How does a small protein grip a surface made of exposed backbone, scattered charges and a little hydrocarbon? That is the problem posed by this site on a bacterial PIN domain-containing protein, where polar groups that give up their water need new partners in return.

The target sequence: MRLLLDTHTFIWYVTNNRKLSLKAQQLINDGNNEVFLSIVSIWEMAIKHSVGKLRFELPFELFMKRQLKVNDFQLLNIKVDHLVIVANLPLHHRDPFDRLIIAQAIAEKIPVVGTDEIFDLYPIERLW

The starting minibinder, 64 residues long: QKLSDYTNLELAEMIEERVKENEGATASRIQVFELHDDGTVTATYTVRNDGEVRNVESTVQVLQ

Predicted complex (target, then binder):
């Protein structure tokens, strides 16, 4: 199946953080699943890194390149269709990064792996 | 050098290299859950070889 990670799920997976649920770990580790990371998540992480709120064990570029390679994660780019959905998205979630990830999940019909229950207020499947 | 001196990413890259050397295949989604004093790690990972996919739990020699 195809899976779209939210930003925290990606961070917890690549850092072996115990906050990652057992179900999320099993879904991502199953090589029969295509795992996507949104370019929006990379943008969010870049901002947090630039303001000192996120650090990795390597420089940001090197960490991202190596993690995407060793995990075989595919990048999901932003399309105009995604932005049109965001423009009309009900205001349950206010974080602009999460709103765009929700819009991508709607447009592409991909379930989201994430712990944020606010995602359940939208016409998407959330796995955790 | 001890396996505990390596980061998770470094261990994953070592496992990827060993699978490529030993099988000519690509390993990905590598999760290490045991480090052993003999230079081996026990991990789960996916192996891809010519379009075939298998999910593996194995002990891999990463240090000599």
């Amino acid at each position: 199946m195809r899976l779209l990670l939210d930003t925290h799920t990606f961070i917890w997976y690549v850092t072996n953080n115990r906050k990652l649920s057992l179900k999320a770990q099993q879904l991502i580790n199953d090589g029969n699943n295509e795992v996507f990371l949104s370019i929006v998540s990379i943008w969010e992480m870049a901002i947090k890194h630039s303001v000192g709120k996120l650090r990795f064990e390597l420089p940001f570029e090197l960490f991202m390149k190596r993690q995407l390679k060793v995990n075989d994660f595919q990048l999901l780019n932003i399309k105009v269709d995604h932005l049109v959905i965001v423009a009309n998205l009900p205001l349950h979630h206010r974080d602009p990064f999460d709103r765009l990830i929700i819009a991508q999940a709607i447009a592409e019909k991909i379930p989201v792996v994430g712990t944020d229950e606010i995602f359940d207020l939208y016409p998407i499947e959330r796995l955790w | 050098q001890k396996l505990s001196d390596y980061t998770n990413l470094e261990l994953a890259e070592m496992i990827e290299e060993r699978v490529k050397e030993n099988e000519g295949a690509t390993a990905s989604r590598i999760q290490v859950f045991e480090l052993h004093d003999d230079g081996t790690v026990t991990a789960t990972y996916t192996v891809r070889n010519d379009g075939e996919v298998r999910n593996v739990e194995s002990t891999v020699q990463v240090l000599q």

Every structure here is predicted, and every binding outcome is inferred from those structures, not measured.

At the start, the binder's first helix lies against target Arg66 and Val70, while a binder loop and nearby strands meet the target loops around Gly31 and Asp72. Each step mutates the parent, the best design so far, which stays the same unless mutations are said to be kept. Mutated residues always belong to the binder.

We begin with lysine in place of Arg48, which forms a salt bridge with target Asp72 and a hydrogen bond to the target's Gly31 backbone. With this mutation, the modelled binder appears to bind about as tightly. Lysine keeps only the salt bridge, suggesting that the hydrogen bond is dispensable. The parent retains arginine.

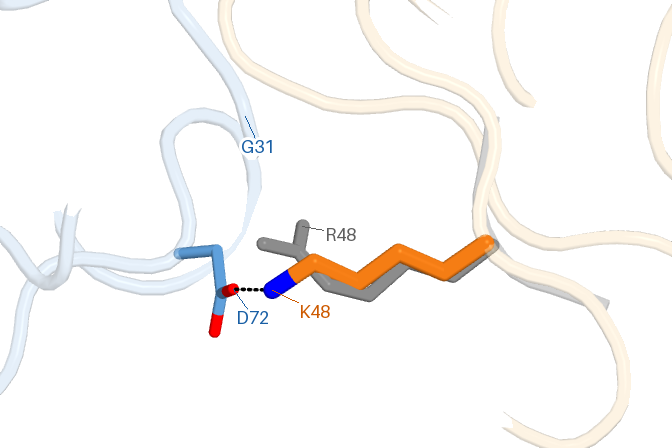
Lysine (orange) in place of Arg48 (gray), with target Gly31 and Asp72 in blue. In every panel, a dashed line is a polar contact in that particular model; the text goes by what most predictions agree on, which may be fewer bonds.

Let's talk about isoleucine in place of Arg29 and tyrosine in place of Thr46. Arg29 hydrogen-bonds to the target backbone at Ile28, Asp30, Asn33, Asn71 and Asp72, and Thr46 does so at Asn29 and Gly31. The pair is predicted to hurt binding badly. No reliable bound arrangement emerges, perhaps because isoleucine's side chain cannot donate hydrogen bonds or because tyrosine crowds the target loop.

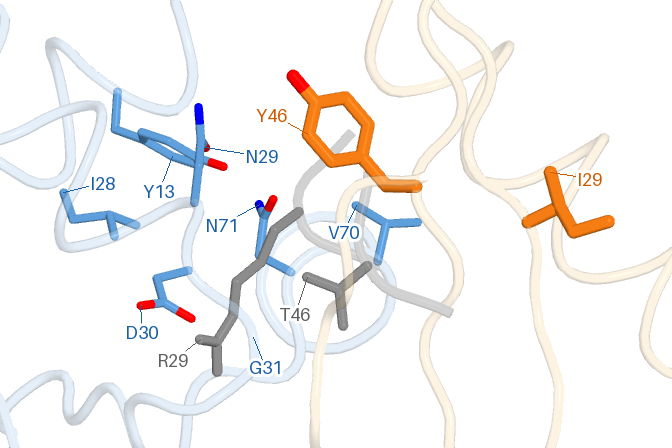
Isoleucine in place of Arg29 and tyrosine in place of Thr46, overlaid on the parent's pose near target Ile28, Gly31 and Asn71.

Next come asparagine in place of Arg29, threonine in place of Val53 and serine in place of Asn55. Beside the arginine's network, Val53 rests against target Gly31, and Asn55 hydrogen-bonds to target Asp30 and Gly31. These mutations are expected to weaken binding greatly. The binder's placement becomes uncertain, and the shorter polar side chains may fall short of their partners.

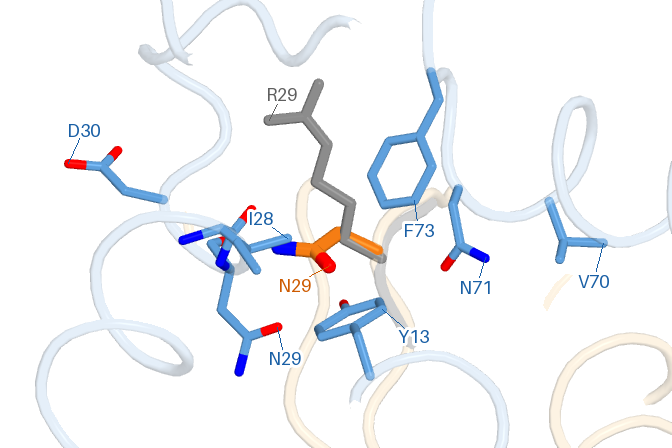
Asparagine in place of Arg29, overlaid on the parent's pose near target Ile28, Asp30 and Asn71.

Now take lysine in place of Glu13, which pairs with target Arg66, and alanine in place of Gln31, which leans on target Tyr13. With both, the modelled binder appears to bind far less tightly. It finds no dependable position. Lysine may repel Arg66, though the alanine's share is unknown.

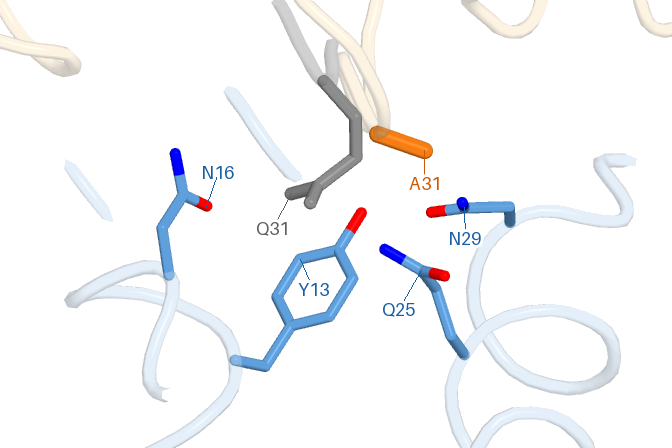
Alanine in place of Gln31, overlaid on the parent's pose near target Tyr13 and Gln25.

Consider alanine in place of both Thr46 and Ser58. The threonine bonds to the backbone of target Asn29 and Gly31, while the serine has no lasting contact. The pair is predicted to help binding greatly, and both mutations are kept. Ala46 only grazes the target and Ala58 stays clear, while binder Arg29 gains packing against target Ile28 and loses a backbone hydrogen bond with target Val70. These contacts do not readily explain so large a gain.

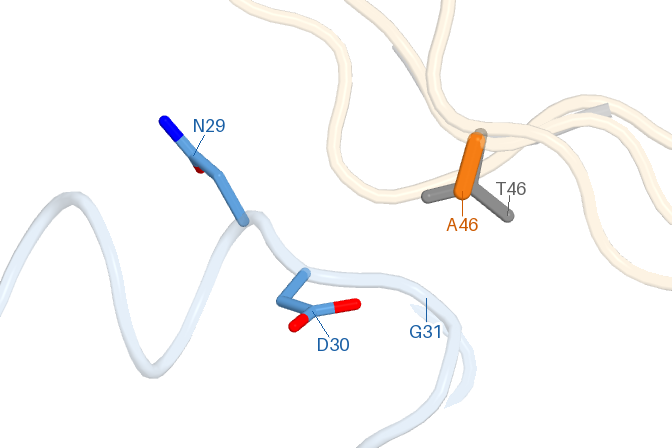
Alanine in place of Thr46, with target Asn29, Asp30 and Gly31.

This step puts histidine in place of Leu9, tyrosine in place of Arg29 and phenylalanine in place of Gln31. On the target, the leucine touches Arg66 and Val70, the arginine holds the backbone, and the glutamine now hydrogen-bonds to Tyr13. The mutations are expected to weaken binding severely. No convincing complex forms, possibly because rigid rings fit poorly here.

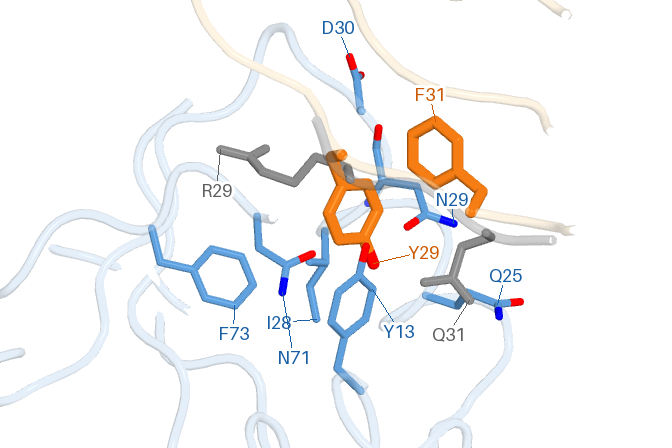
Tyrosine in place of Arg29 and phenylalanine in place of Gln31, overlaid on the parent's pose near target Tyr13, Ile28 and Asn71.

Take phenylalanine in place of Glu13, the partner of target Arg66, and asparagine in place of the backbone-binding Arg29. With these, the modelled binder appears to bind much less tightly. Its position is unresolved, plausibly because two separate polar attachments go at once.

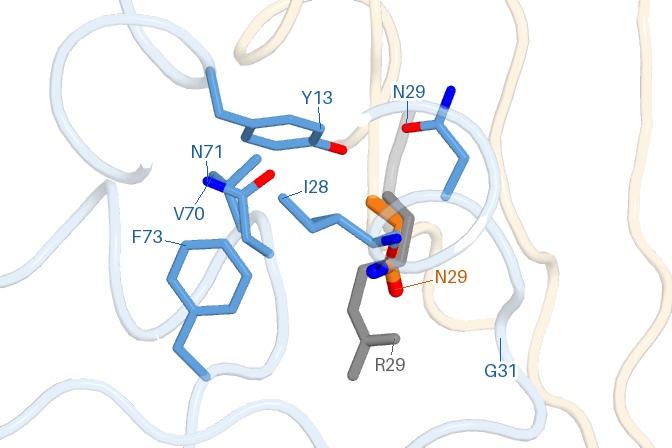
Asparagine in place of Arg29, with target Ile28, Val70 and Asn71.

Let's talk about serine in place of Thr7, lysine in place of Glu23 and phenylalanine in place of Ser28. Thr7 touches target Glu57, Glu23 has no regular partner, and Ser28 brushes target Val70, Asn71 and Asp72. The set is predicted to help binding, and all three enter the parent. Ser7 nearly loses contact and Lys23 makes none that lasts, but Phe28 lies against target Gly31, Asn71 and Asp72. Binder Arg29 recovers its bond with target Val70, and binder Arg48 its lapsed salt bridge. The ring may help by burying more surface, although it is not tested alone.

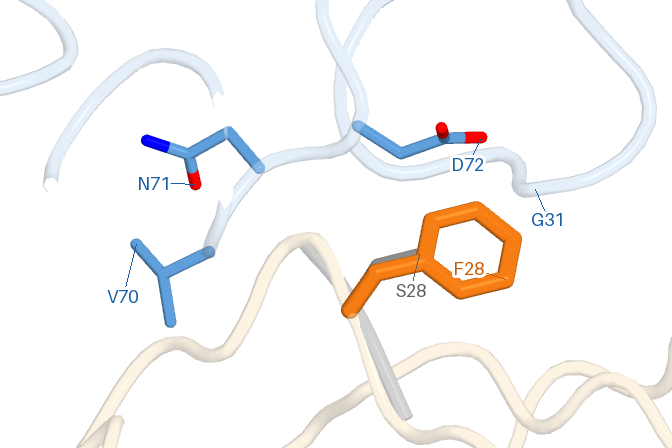
Phenylalanine in place of Ser28, with target Gly31, Val70, Asn71 and Asp72.

Next is lysine in place of Leu9, which nestles against target Arg66 and Val70. This mutation is expected to weaken binding greatly. Lysine still touches Arg66 but loses Val70, and binder Arg29 stops packing against target Ile28. The likely cost is lost hydrophobic contact, plus one positive charge beside another.

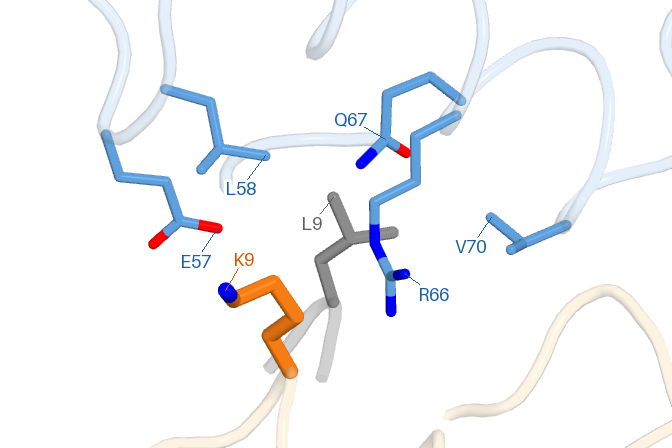
Lysine in place of Leu9, with target Arg66, Gln67 and Val70.

Now we have leucine in place of Gln31, asparagine in place of Arg48 and leucine in place of Asn55. The old residues make polar contacts with target Tyr13, Asp72, and Asp30 and Gly31, respectively. With all three mutations, the modelled binder appears to bind far less tightly. It cannot be placed with confidence, perhaps because the polar losses add up.

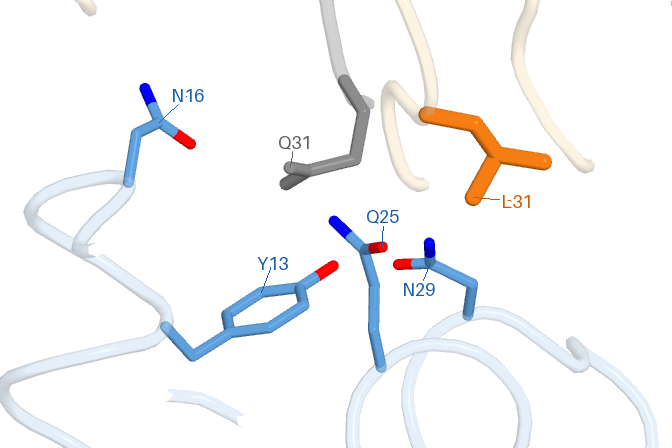
Leucine in place of Gln31, overlaid on the parent's pose near target Tyr13 and Gln25.

Consider tryptophan in place of Ile30, which skims target Val70 and Asn71, and asparagine in place of Gln31, which bonds to target Tyr13. The pair is predicted to hurt binding badly. Yet Trp30 makes hydrogen bonds with target Tyr13, Val70 and Asn71, and Asn31 touches target Tyr13 and Gln25, though without glutamine's hydrogen bond. The contacts leave the loss unexplained, and more of them need not mean a better fit.

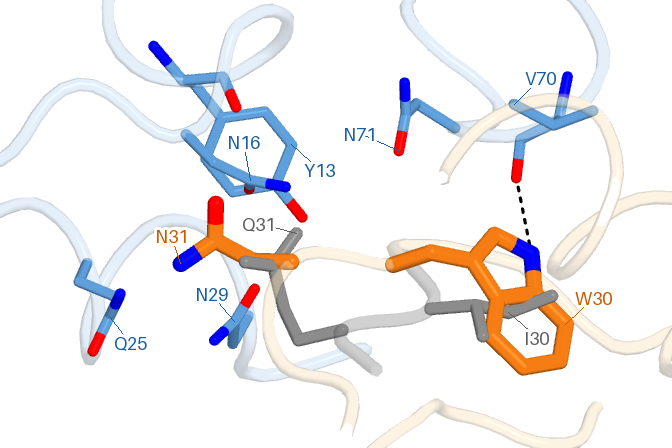
Tryptophan in place of Ile30 and asparagine in place of Gln31, with target Tyr13, Gln25, Val70 and Asn71.

Valine in place of Arg29 and proline in place of Arg48 replace the residues holding the target's backbone and its Asp72 side chain. They are expected to weaken binding sharply. No trustworthy pose results. Neither newcomer is charged, and proline may also distort its strand.

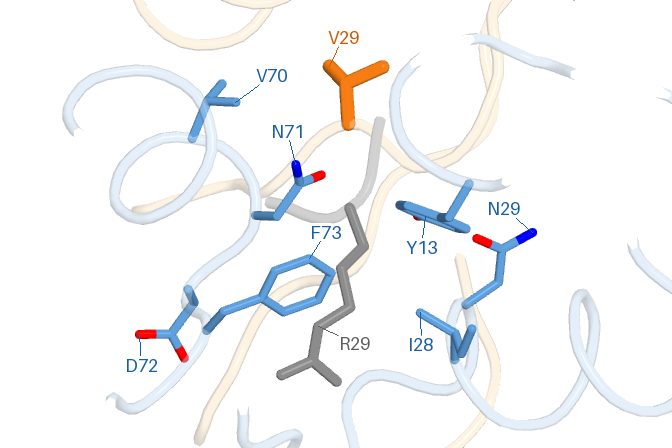
Valine in place of Arg29, overlaid on the parent's pose near target Ile28, Asn71 and Asp72.

Take alanine in place of Glu16, a helix residue with no persistent target contact. With this mutation, the modelled binder appears to bind more tightly, and it becomes the parent. Alanine has no lasting contact either, so the effect is presumably indirect, perhaps through its preference for helices.

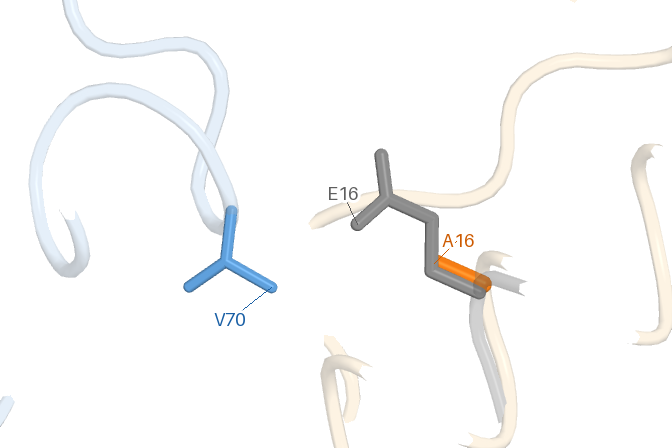
Alanine in place of Glu16, with target Val70.

Let's talk about valine in place of Arg29, still bonded to the target backbone, and glutamine in place of Val53, which sits on target Gly31. The pair is predicted to hurt binding severely. There is no clear docking position, and a short, branched valine probably cannot stand in for arginine.

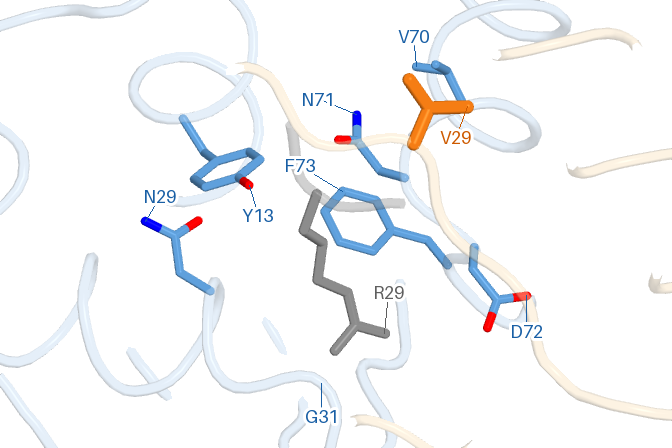
Valine in place of Arg29, overlaid on the parent's pose near target Asn29, Asn71 and Asp72.

Next come arginine in place of Phe28, lysine in place of Arg29 and arginine in place of Asn55. On the target, the ring covers Gly31 and Asp72, the original arginine ties into the backbone, and the asparagine bonds to Asp30 and Gly31. The mutations are expected to weaken binding greatly. The complex is poorly defined, suggesting that positive charge cannot substitute for shape and hydrogen-bond geometry.

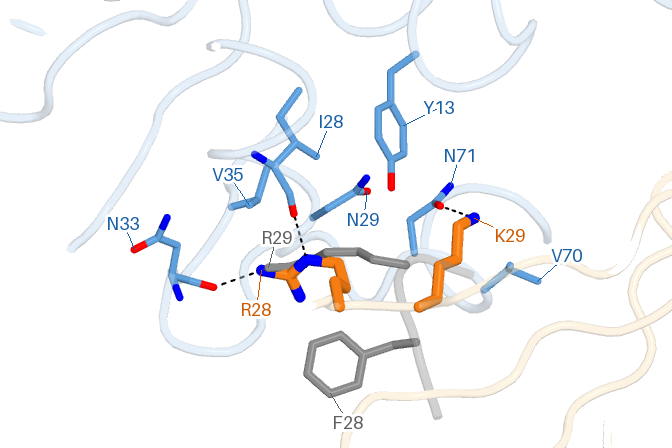
Arginine in place of Phe28 and lysine in place of Arg29, with target Ile28, Asn33 and Asn71.

Now take isoleucine in place of Glu13, which pairs with target Arg66 and touches target Val70. With this mutation, the modelled binder appears to bind less tightly. Isoleucine hardly reaches either, while binder Leu9 loses target Val70 and binder Arg29 loses target Phe73. The salt bridge may help seat the whole helix.

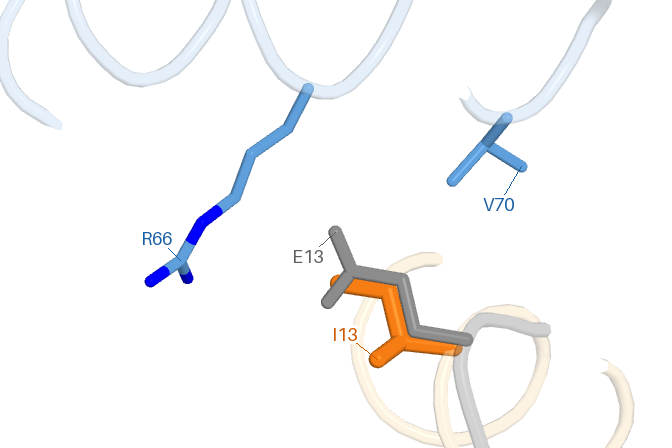
Isoleucine in place of Glu13, with target Arg66 and Val70.

Consider valine in place of Gln31, which lies against target Tyr13 and hydrogen-bonds to it. It is predicted to leave binding about the same, and the parent keeps glutamine. Valine only brushes target Tyr13 and Asn29, so the hydrogen bond seems to contribute little.

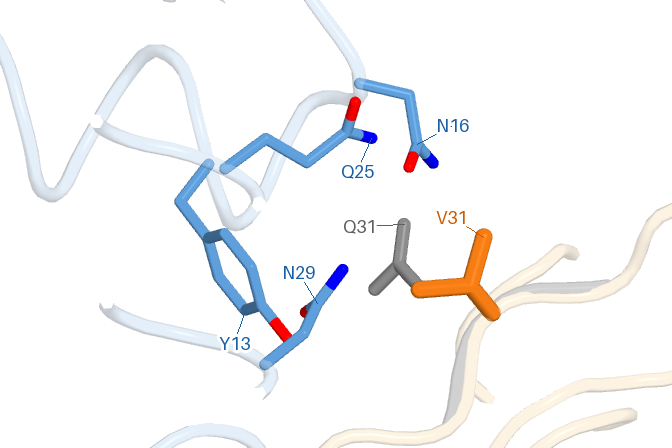
Valine in place of Gln31, with target Tyr13 and Asn29.

The best design overall carries Ser7, Ala16, Lys23, Phe28, Ala46 and Ala58. It is predicted to bind far better than the start, through a confidently modelled interface.

Its sequence: QKLSDYSNLELAEMIAERVKENKGATAFRIQVFELHDDGTVTATYAVRNDGEVRNVEATVQVLQ

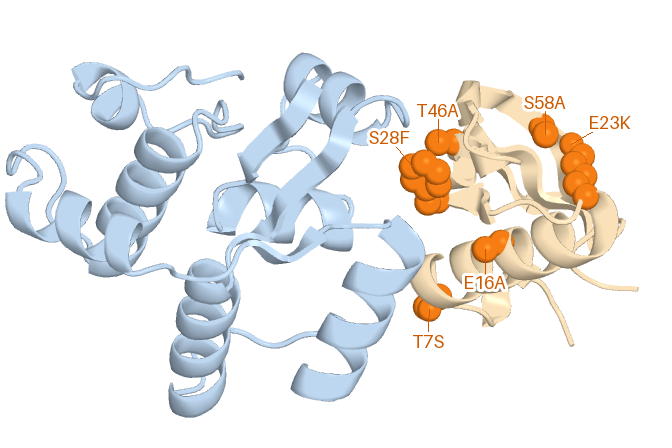
The final complex, with the target pale blue, the binder pale orange and the mutated side chains as orange spheres.

The predictions favor, above all, arginine at binder position 29, whose long side chain and flat guanidinium group suit the backbone around target Asp30 and Asp72. Every variant lacking it fares far worse, although each also carries other mutations. Single mutations support a hydrophobic leucine at 9 and an acidic glutamate at 13, facing target Arg66 and Val70, and alanine at 16.

Around target Gly31 and Asp72, the favored binder offers a positive charge at 48 and, on evidence from combined mutations only, an aromatic ring at 28 and a small residue at 46, while retaining Val53 and Asn55. Binder position 31 accepts glutamine or valine. The predictions argue against lysine facing target Arg66, tryptophan at 30 paired with asparagine at 31, and stripping several polar contacts at once.